# Minibinder edits against an AraC/XylS-type HTH protein

The target was an HTH araC/xylS-type domain-containing protein from Alphaproteobacteria.

Target sequence: MNSPTSLLPDIEDLMPDVERAQQYIGAHLDDAMTVGDVAAAAGVAHRTLYKHFHDTRGTSPMRYARDCRFAEVREALLQACPQDTVTTIAVQWGFCHLGRFSVEYRRRYGERPSETLRRGCPA

Starting binder sequence: RKRFNREEIIELAEKIYKKAAKIFDSEDEEEAEFFLEEISLEMLKKIKEDGEIDYSDFEEIFRDALEEIPPKSKRFMRKAKRFIKEMLEALQ

This is the structural model for those sequences.
């Protein structure tokens, strides 16, 4: 009937494209996922996705996906096999610059990724 | 001309980030961060699809990465074009 143009107390309830984007991101974290793939899954243009994601989550879809990938790397480090390295795990999740990855990892989790790996794979 | 396999992707990433640090500055940090991350993801996609990256793939990789990030300033675009040119020369 009428659009809910007068209802903006919780913008998230009005943005199903953000919900679709989040579902797509969560399901494809281990793939070479691009913003274009996310926007297509959400059914909107890039600009619309960024605006709505910012309005509802306070972040961008790219940053959200990156945050999720960091969490997956940490889980993988905690579950590591003896032959796994920080390098092999980080690259599998799209982190190809290990120096920058390590700095950001430490900022997020309070320890270096190598320290997490040692706890996950007892010597 | 050179081909790059999975093991070489780390050394390649080091070259890419080193060049980016010379061209982008703190005013570009967010745009550059997304651009460089998208480049990494495009390279990984190529490795998964073809097993390697041929030198001739890099122009597409860099330009596709640029198209996939959010709207960009003219200032950033100028630096990104310089970055792409210098990287292609460096990878020859």
């Amino acid at each position: 009937m009428n659009s809910p143009t007068s209802l903006l107390p919780d913008i998230e309830d009005l943005m199903p494209d953000v919900e679709r984007a989040q579902q797509y991101i969560g399901a494809h974290l281990d793939d070479a996922m691009t913003v274009g793939d996310v926007a297509a899954a959400a059914g909107v243009a890039h600009r619309t996705l960024y605006k709505h994601f910012h309005d509802t989550r306070g972040t961008s879809p790219m940053r959200y996906a990156r945050d999720c990938r960091f969490a997956e790397v940490r889980e993988a480090l905690l579950q590591a096999c003896p032959q796994d390295t920080v390098t092999t795990i980080a690259v599998q999740w799209g982190f190809c610059h290990l120096g920058r990855f390590s700095v950001e990892y430490r900022r997020r989790y309070g320890e270096r990724p190598s320290e997490t790996l040692r706890r996950g794979c007892p010597a | 001309r050179k081909r790059f396999n999975r093991e070489e992707i780390i050394e390649l990433a080091e070259k890419i980030y080193k060049k980016a640090a010379k061209i982008f500055d703190s005013e570009d940090e967010e745009e550059a961060e997304f651009f460089l991350e998208e480049i990494s993801l495009e390279m990984l996609k190529k490795i998964k699809e073809d097993g390697e990256i041929d030198y001739s793939d890099f122009e597409e990789i860099f330009r596709d990465a640029l198209e996939e990030i959010p709207p960009k300033s003219k200032r950033f675009m100028r630096k990104a074009k310089r970055f792409i040119k210098e990287m292609l020369e460096a990878l020859q």

All structures and binding effects were computed with a model, not measured.

1. E33L/E37R, in binder helix 2, was predicted to weaken binding. Between them, the two glutamates had formed salt bridges with target R66, R69 and R100, and the candidate could not be placed reliably. Removing two acids and adding a positive charge probably suited this arginine patch poorly. The starting design remained the incumbent.

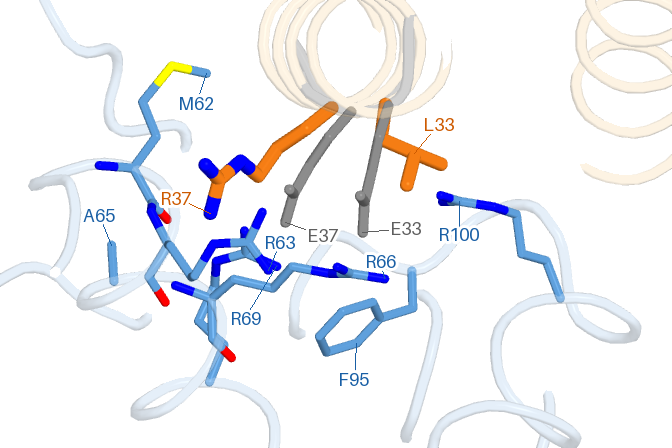
E33L/E37R overlaid on the earlier pose near target R66, R69 and R100, with old side chains gray, new ones orange and target residues blue. Only one of the repeated predictions is pictured each time, with dashes for its possible hydrogen bonds; only those that persist from model to model count as bonds in the text.

2. L41Q/E67S was predicted to strengthen binding greatly and became the incumbent. In helix 2, L41 had only grazed the target. Q41 hydrogen-bonded to target R69 and the backbone of M33 and G94, and packed against M33 and T34. Binder position 67 stayed marginal to target H46, so the likelier source of the gain was the amide, which can satisfy polar groups that leucine cannot.

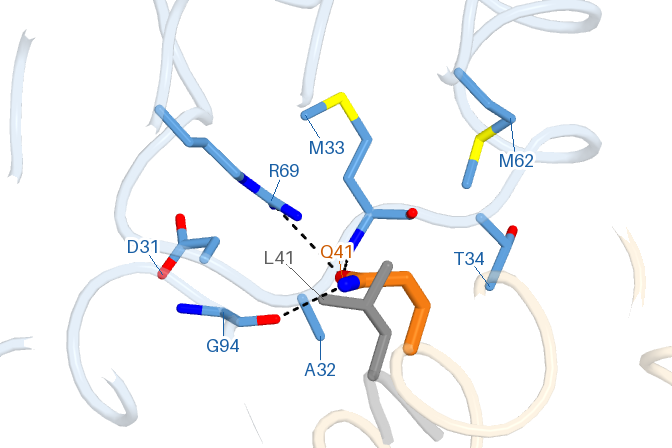
L41Q with target M33, T34, R69 and G94.

3. S40E/E68A/P71F brought a predicted boost in binding, and all three edits were carried forward. E40 lay against target C96, as serine had. In helix 3, A68 traded hydrogen bonds to target G36 and H46 for nonpolar contact with V35, while loop residue F71 newly reached target R47. Binder E37 also gained a salt bridge to target R100. No single edit could be credited.

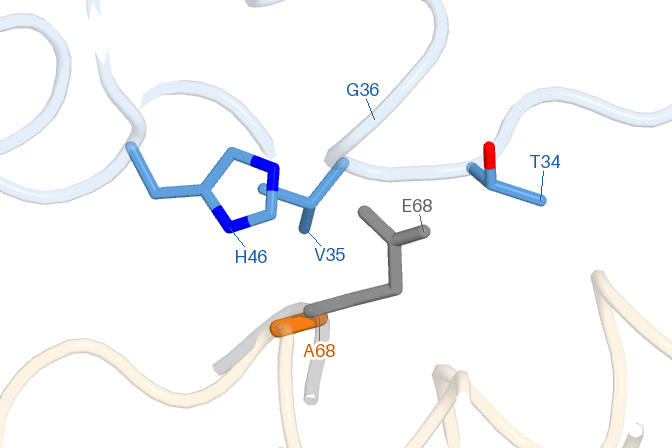
E68A with target V35, G36 and H46.

4. E14M/Q41E was predicted to diminish binding sharply. E14 had hardly met target H97, whereas Q41 had held a hydrogen-bond network, and no dependable complex emerged for the candidate. Glutamate resembles glutamine in shape but cannot donate hydrogen bonds to backbone carbonyls, a plausible reason for the loss.

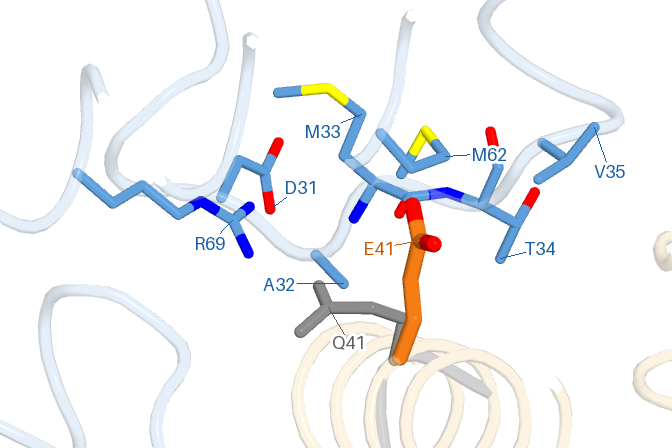
Q41E overlaid on the earlier pose near target M33, T34 and R69.

5. With E37P/K48E, binding was predicted to weaken greatly. The edits removed the side chains behind salt bridges from binder E37 to target R66 and R100, and from binder K48 to target D31. The candidate's placement was uncertain. Proline may have distorted helix 2, and E48 may have repelled the aspartate.

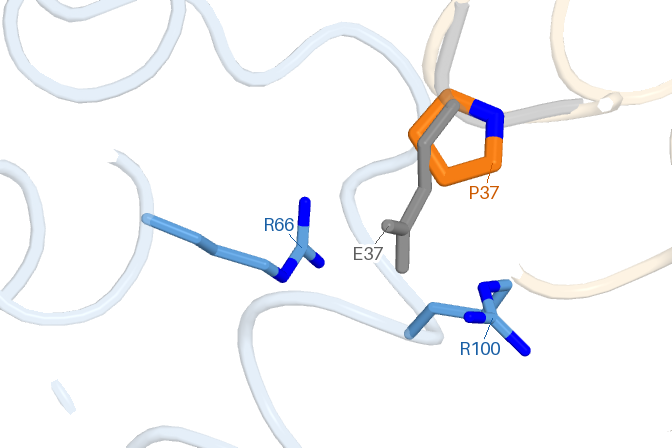
E37P overlaid on the earlier pose near target R66 and R100.

6. E40K/K48R was predicted to weaken binding severely. E40 had rested on target C96 and K48 had paired with target D31, but their replacements could not be located with confidence. Since K48R preserved charge, the stronger suspect was the charge reversal at position 40, near the target's arginines.

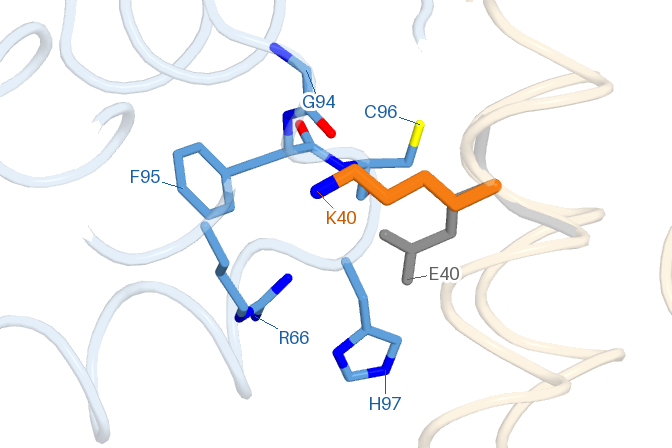
E40K overlaid on the earlier pose near target R66, C96 and H97.

7. For Q41L/S67P, the prediction was greatly diminished binding. Restoring leucine erased the hydrogen bonds to target M33, G94 and R69, and binder E37 lost its bridge to target R100. A new backbone hydrogen bond from P67 to target H46 did not compensate. This again pointed to Q41, although proline in helix 3 may have carried its own cost.

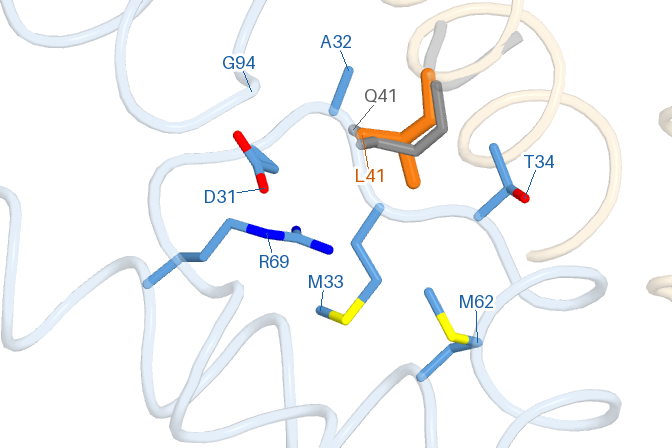
Q41L with target M33, T34, R69 and G94.

8. F34Y/E40K was predicted to diminish binding steeply. Binder F34 had packed against target Y50 and E40 against target C96; the candidate had no trustworthy bound arrangement. A second loss with K40 suggested that positive charge was unwelcome there, though the effect of tyrosine's added hydroxyl could not be separated.

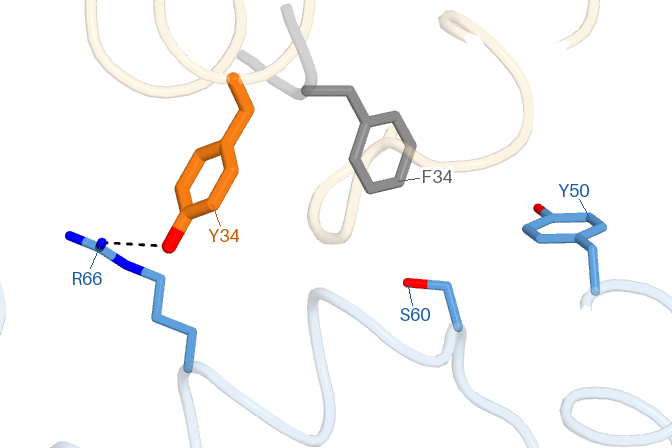
F34Y with target Y50, S60 and R66.

9. K45R/A68L was predicted to weaken binding. R45 kept the salt bridge to target D37, and L68 touched target V35 as alanine had. Elsewhere, binder E30 and F71 gained contacts with target Y50, while binder E37 stopped packing against target R66. These shifts did not clearly explain the result.

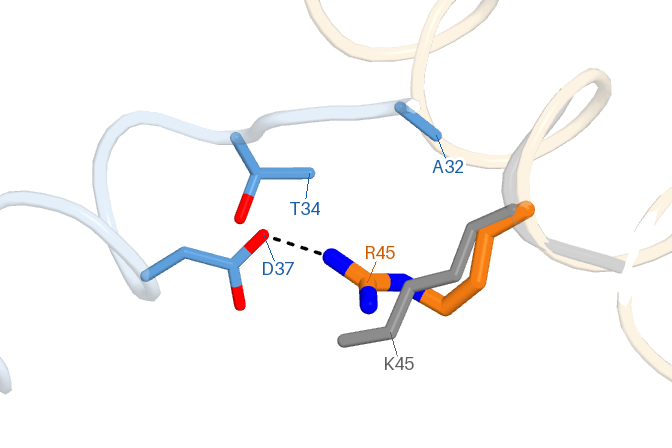
K45R with target A32, T34 and D37.

10. Q41S/P70T led to much weaker predicted binding. S41 retained the hydrogen bond to the target M33 backbone but lost those to G94 and R69, probably because serine was too short to span the site. T70 kept contact with target Y50 and added R47, although replacing proline may have loosened the binder loop.

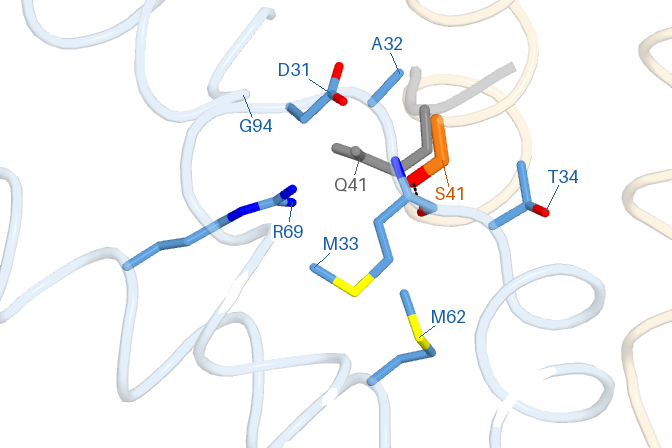
Q41S with target M33, T34, R69 and G94.

11. I9D/L44A was predicted to diminish binding greatly. I9, in helix 1, and L44, in helix 2, had both covered target C96, with L44 also meeting G94. D9 made no lasting contact, and A44 touched target A32 instead. Binder I10 also left target V91. Despite new contacts elsewhere, thinning this hydrophobic cover probably cost too much.

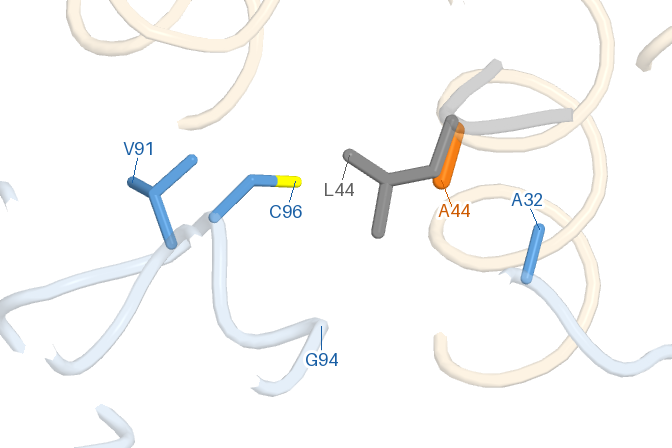
L44A with target A32, V91, G94 and C96.

12. With E33Y/E37Y, binding was predicted to weaken. Y33 lay against target R63 and R66, while Y37 met target M62 and hydrogen-bonded to the M33 backbone. The salt bridges from binder E37 to target R66 and R100 disappeared, as did the contact between binder A68 and target V35. Aromatic packing seemed a poor exchange for complementary charge.

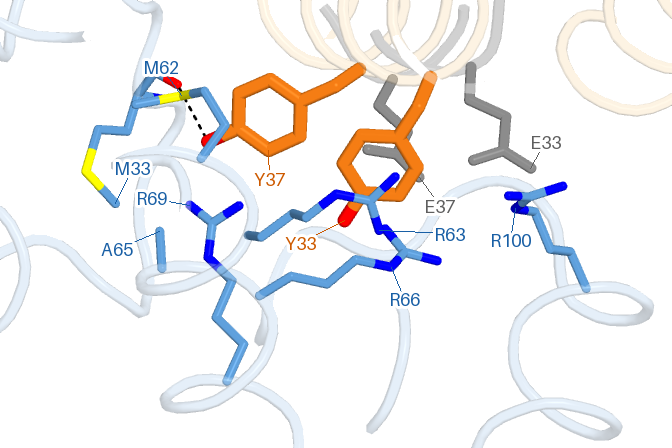
E33Y/E37Y with target M33, M62, R63, R66 and R100.

13. E38W/K48W/S67Y was predicted to weaken binding drastically. E38 had packed against target T34 and V35 and hydrogen-bonded to the V35 backbone, K48 had paired with target D31, and S67 had merely brushed target H46. The candidate could not be positioned reliably. Lost polar contacts and crowding by three large rings were both possible causes.

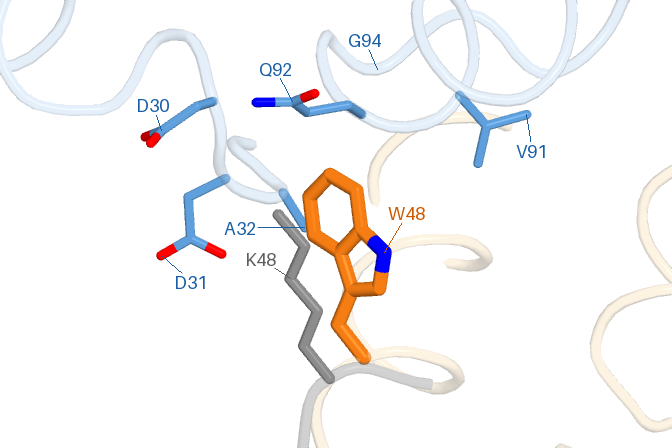
K48W with target D30, D31 and A32.

14. E14Q/E42Q left predicted binding essentially unchanged, and the incumbent stayed. Like the glutamates before them, Q14 skimmed target H97 and Q42 packed against target T34. Neither position appeared to need its negative charge when side-chain size was preserved.

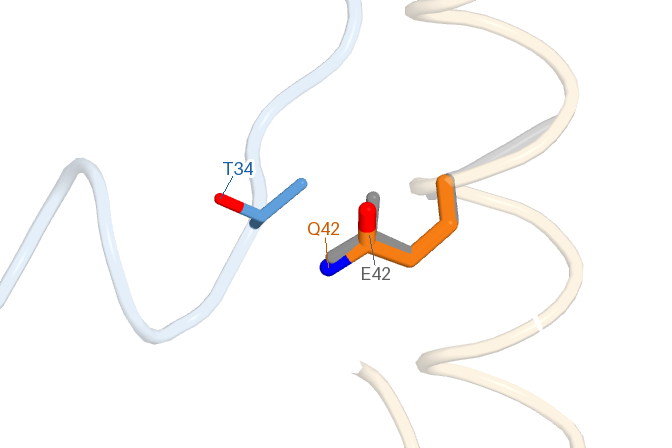
E42Q with target T34.

15. E33M/E42D was predicted to diminish binding. Binder M33 packed against target R100, which the glutamate had only grazed, but the shorter D42 nearly lost touch with target T34. Reduced reach at position 42 or the loss of an acid near the target's arginines could have been responsible.

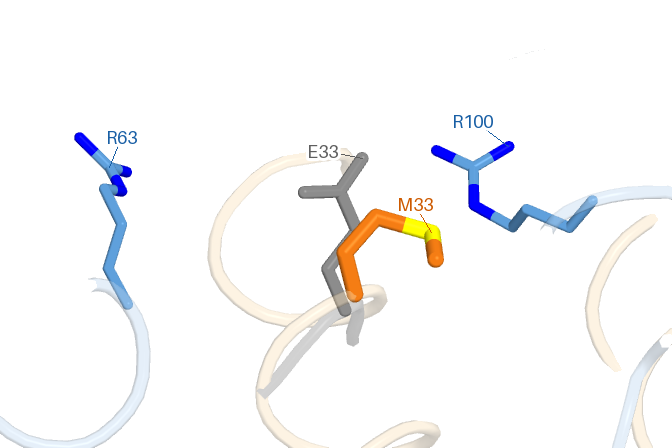
E33M with target R63 and R100.

16. R6L/Y17D, in helix 1, was predicted to boost binding and became the incumbent. L6 packed against target V91, which arginine had scarcely reached. Y17 had lain against target H97 and R100; D17 hydrogen-bonded to the first and still packed against the second. Binder E40 gained a salt bridge to target R66, although binder I9 left target C96 and binder E37 sat near the like-charged target E104. Both edits plausibly matched their surroundings, but neither was tested alone.

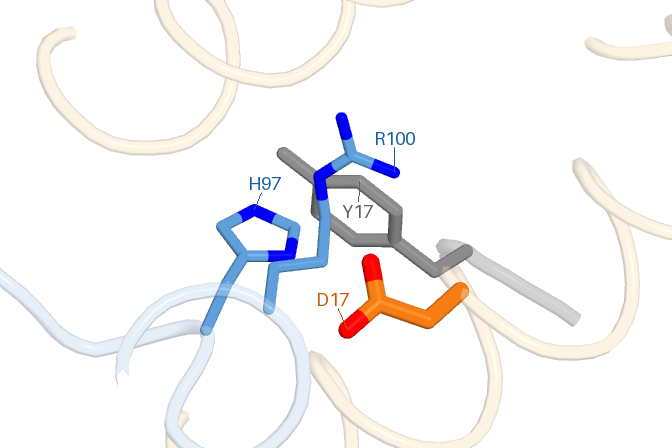
Y17D with target H97 and R100.

17. A13N/L44Y/A68Y was predicted to weaken binding. N13 exchanged packing against target C96 for a hydrogen bond to its backbone. Y44 extended leucine's contacts to target D31, A32 and V91, and Y68 reached beyond target V35 to G36 and H46. Binder I16 and E40 lost packing against target H97 and F95, respectively. The added contacts did not explain the decline, though larger side chains may have disturbed the fit.

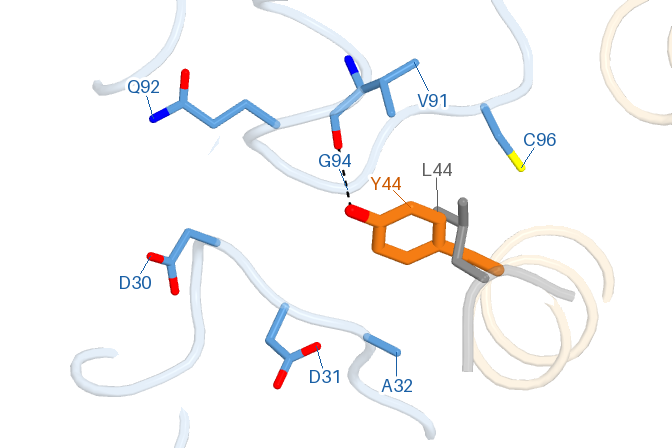
L44Y with target D31, A32, V91, G94 and C96.

The best design overall was candidate 16, which carried R6L/Y17D/S40E/L41Q/E67S/E68A/P71F. Its interface was modelled with confidence, and the edits together were predicted to strengthen binding greatly over the start.

Final binder sequence: RKRFNLEEIIELAEKIDKKAAKIFDSEDEEEAEFFLEEIEQEMLKKIKEDGEIDYSDFEEIFRDALSAIPFKSKRFMRKAKRFIKEMLEALQ

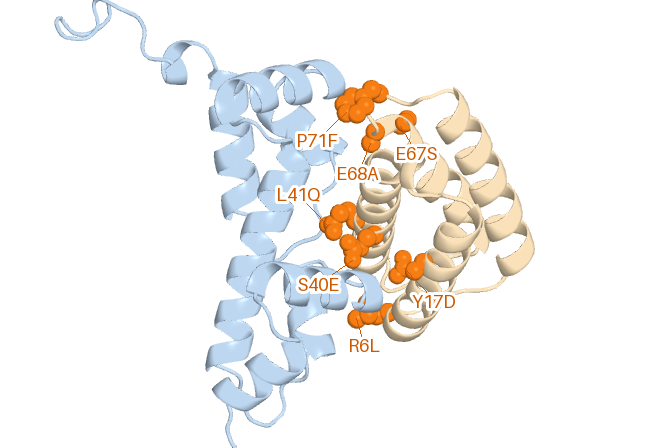
The final complex, with the target pale blue, the binder pale orange and side chains that differ from the start as orange spheres.

The predictions favored an interface built around binder helix 2, though edits always came in groups and individual roles were inferred. The clearest preference was glutamine at position 41, linking target M33, G94 and R69. Glutamates at binder positions 33, 37 and 40 suited the target's arginine patch, E38 held the target V35 backbone, and K45 and K48 paired with target D37 and D31. Nonpolar binder residues L6, I10, A13 and L44 covered the target surface from V91 to L98, with binder D17 bonding to target H97 alongside. Binder F34, A68 and P70 covered target V35 and Y50.

The predictions argued against replacing binder Q41, putting positive charge at 37 or 40, introducing proline into helix 2, or stripping the hydrophobic cover from target C96. They favored matched charge and well-placed hydrogen bonds over added bulk, with leucine at binder position 44 and alanine at 68.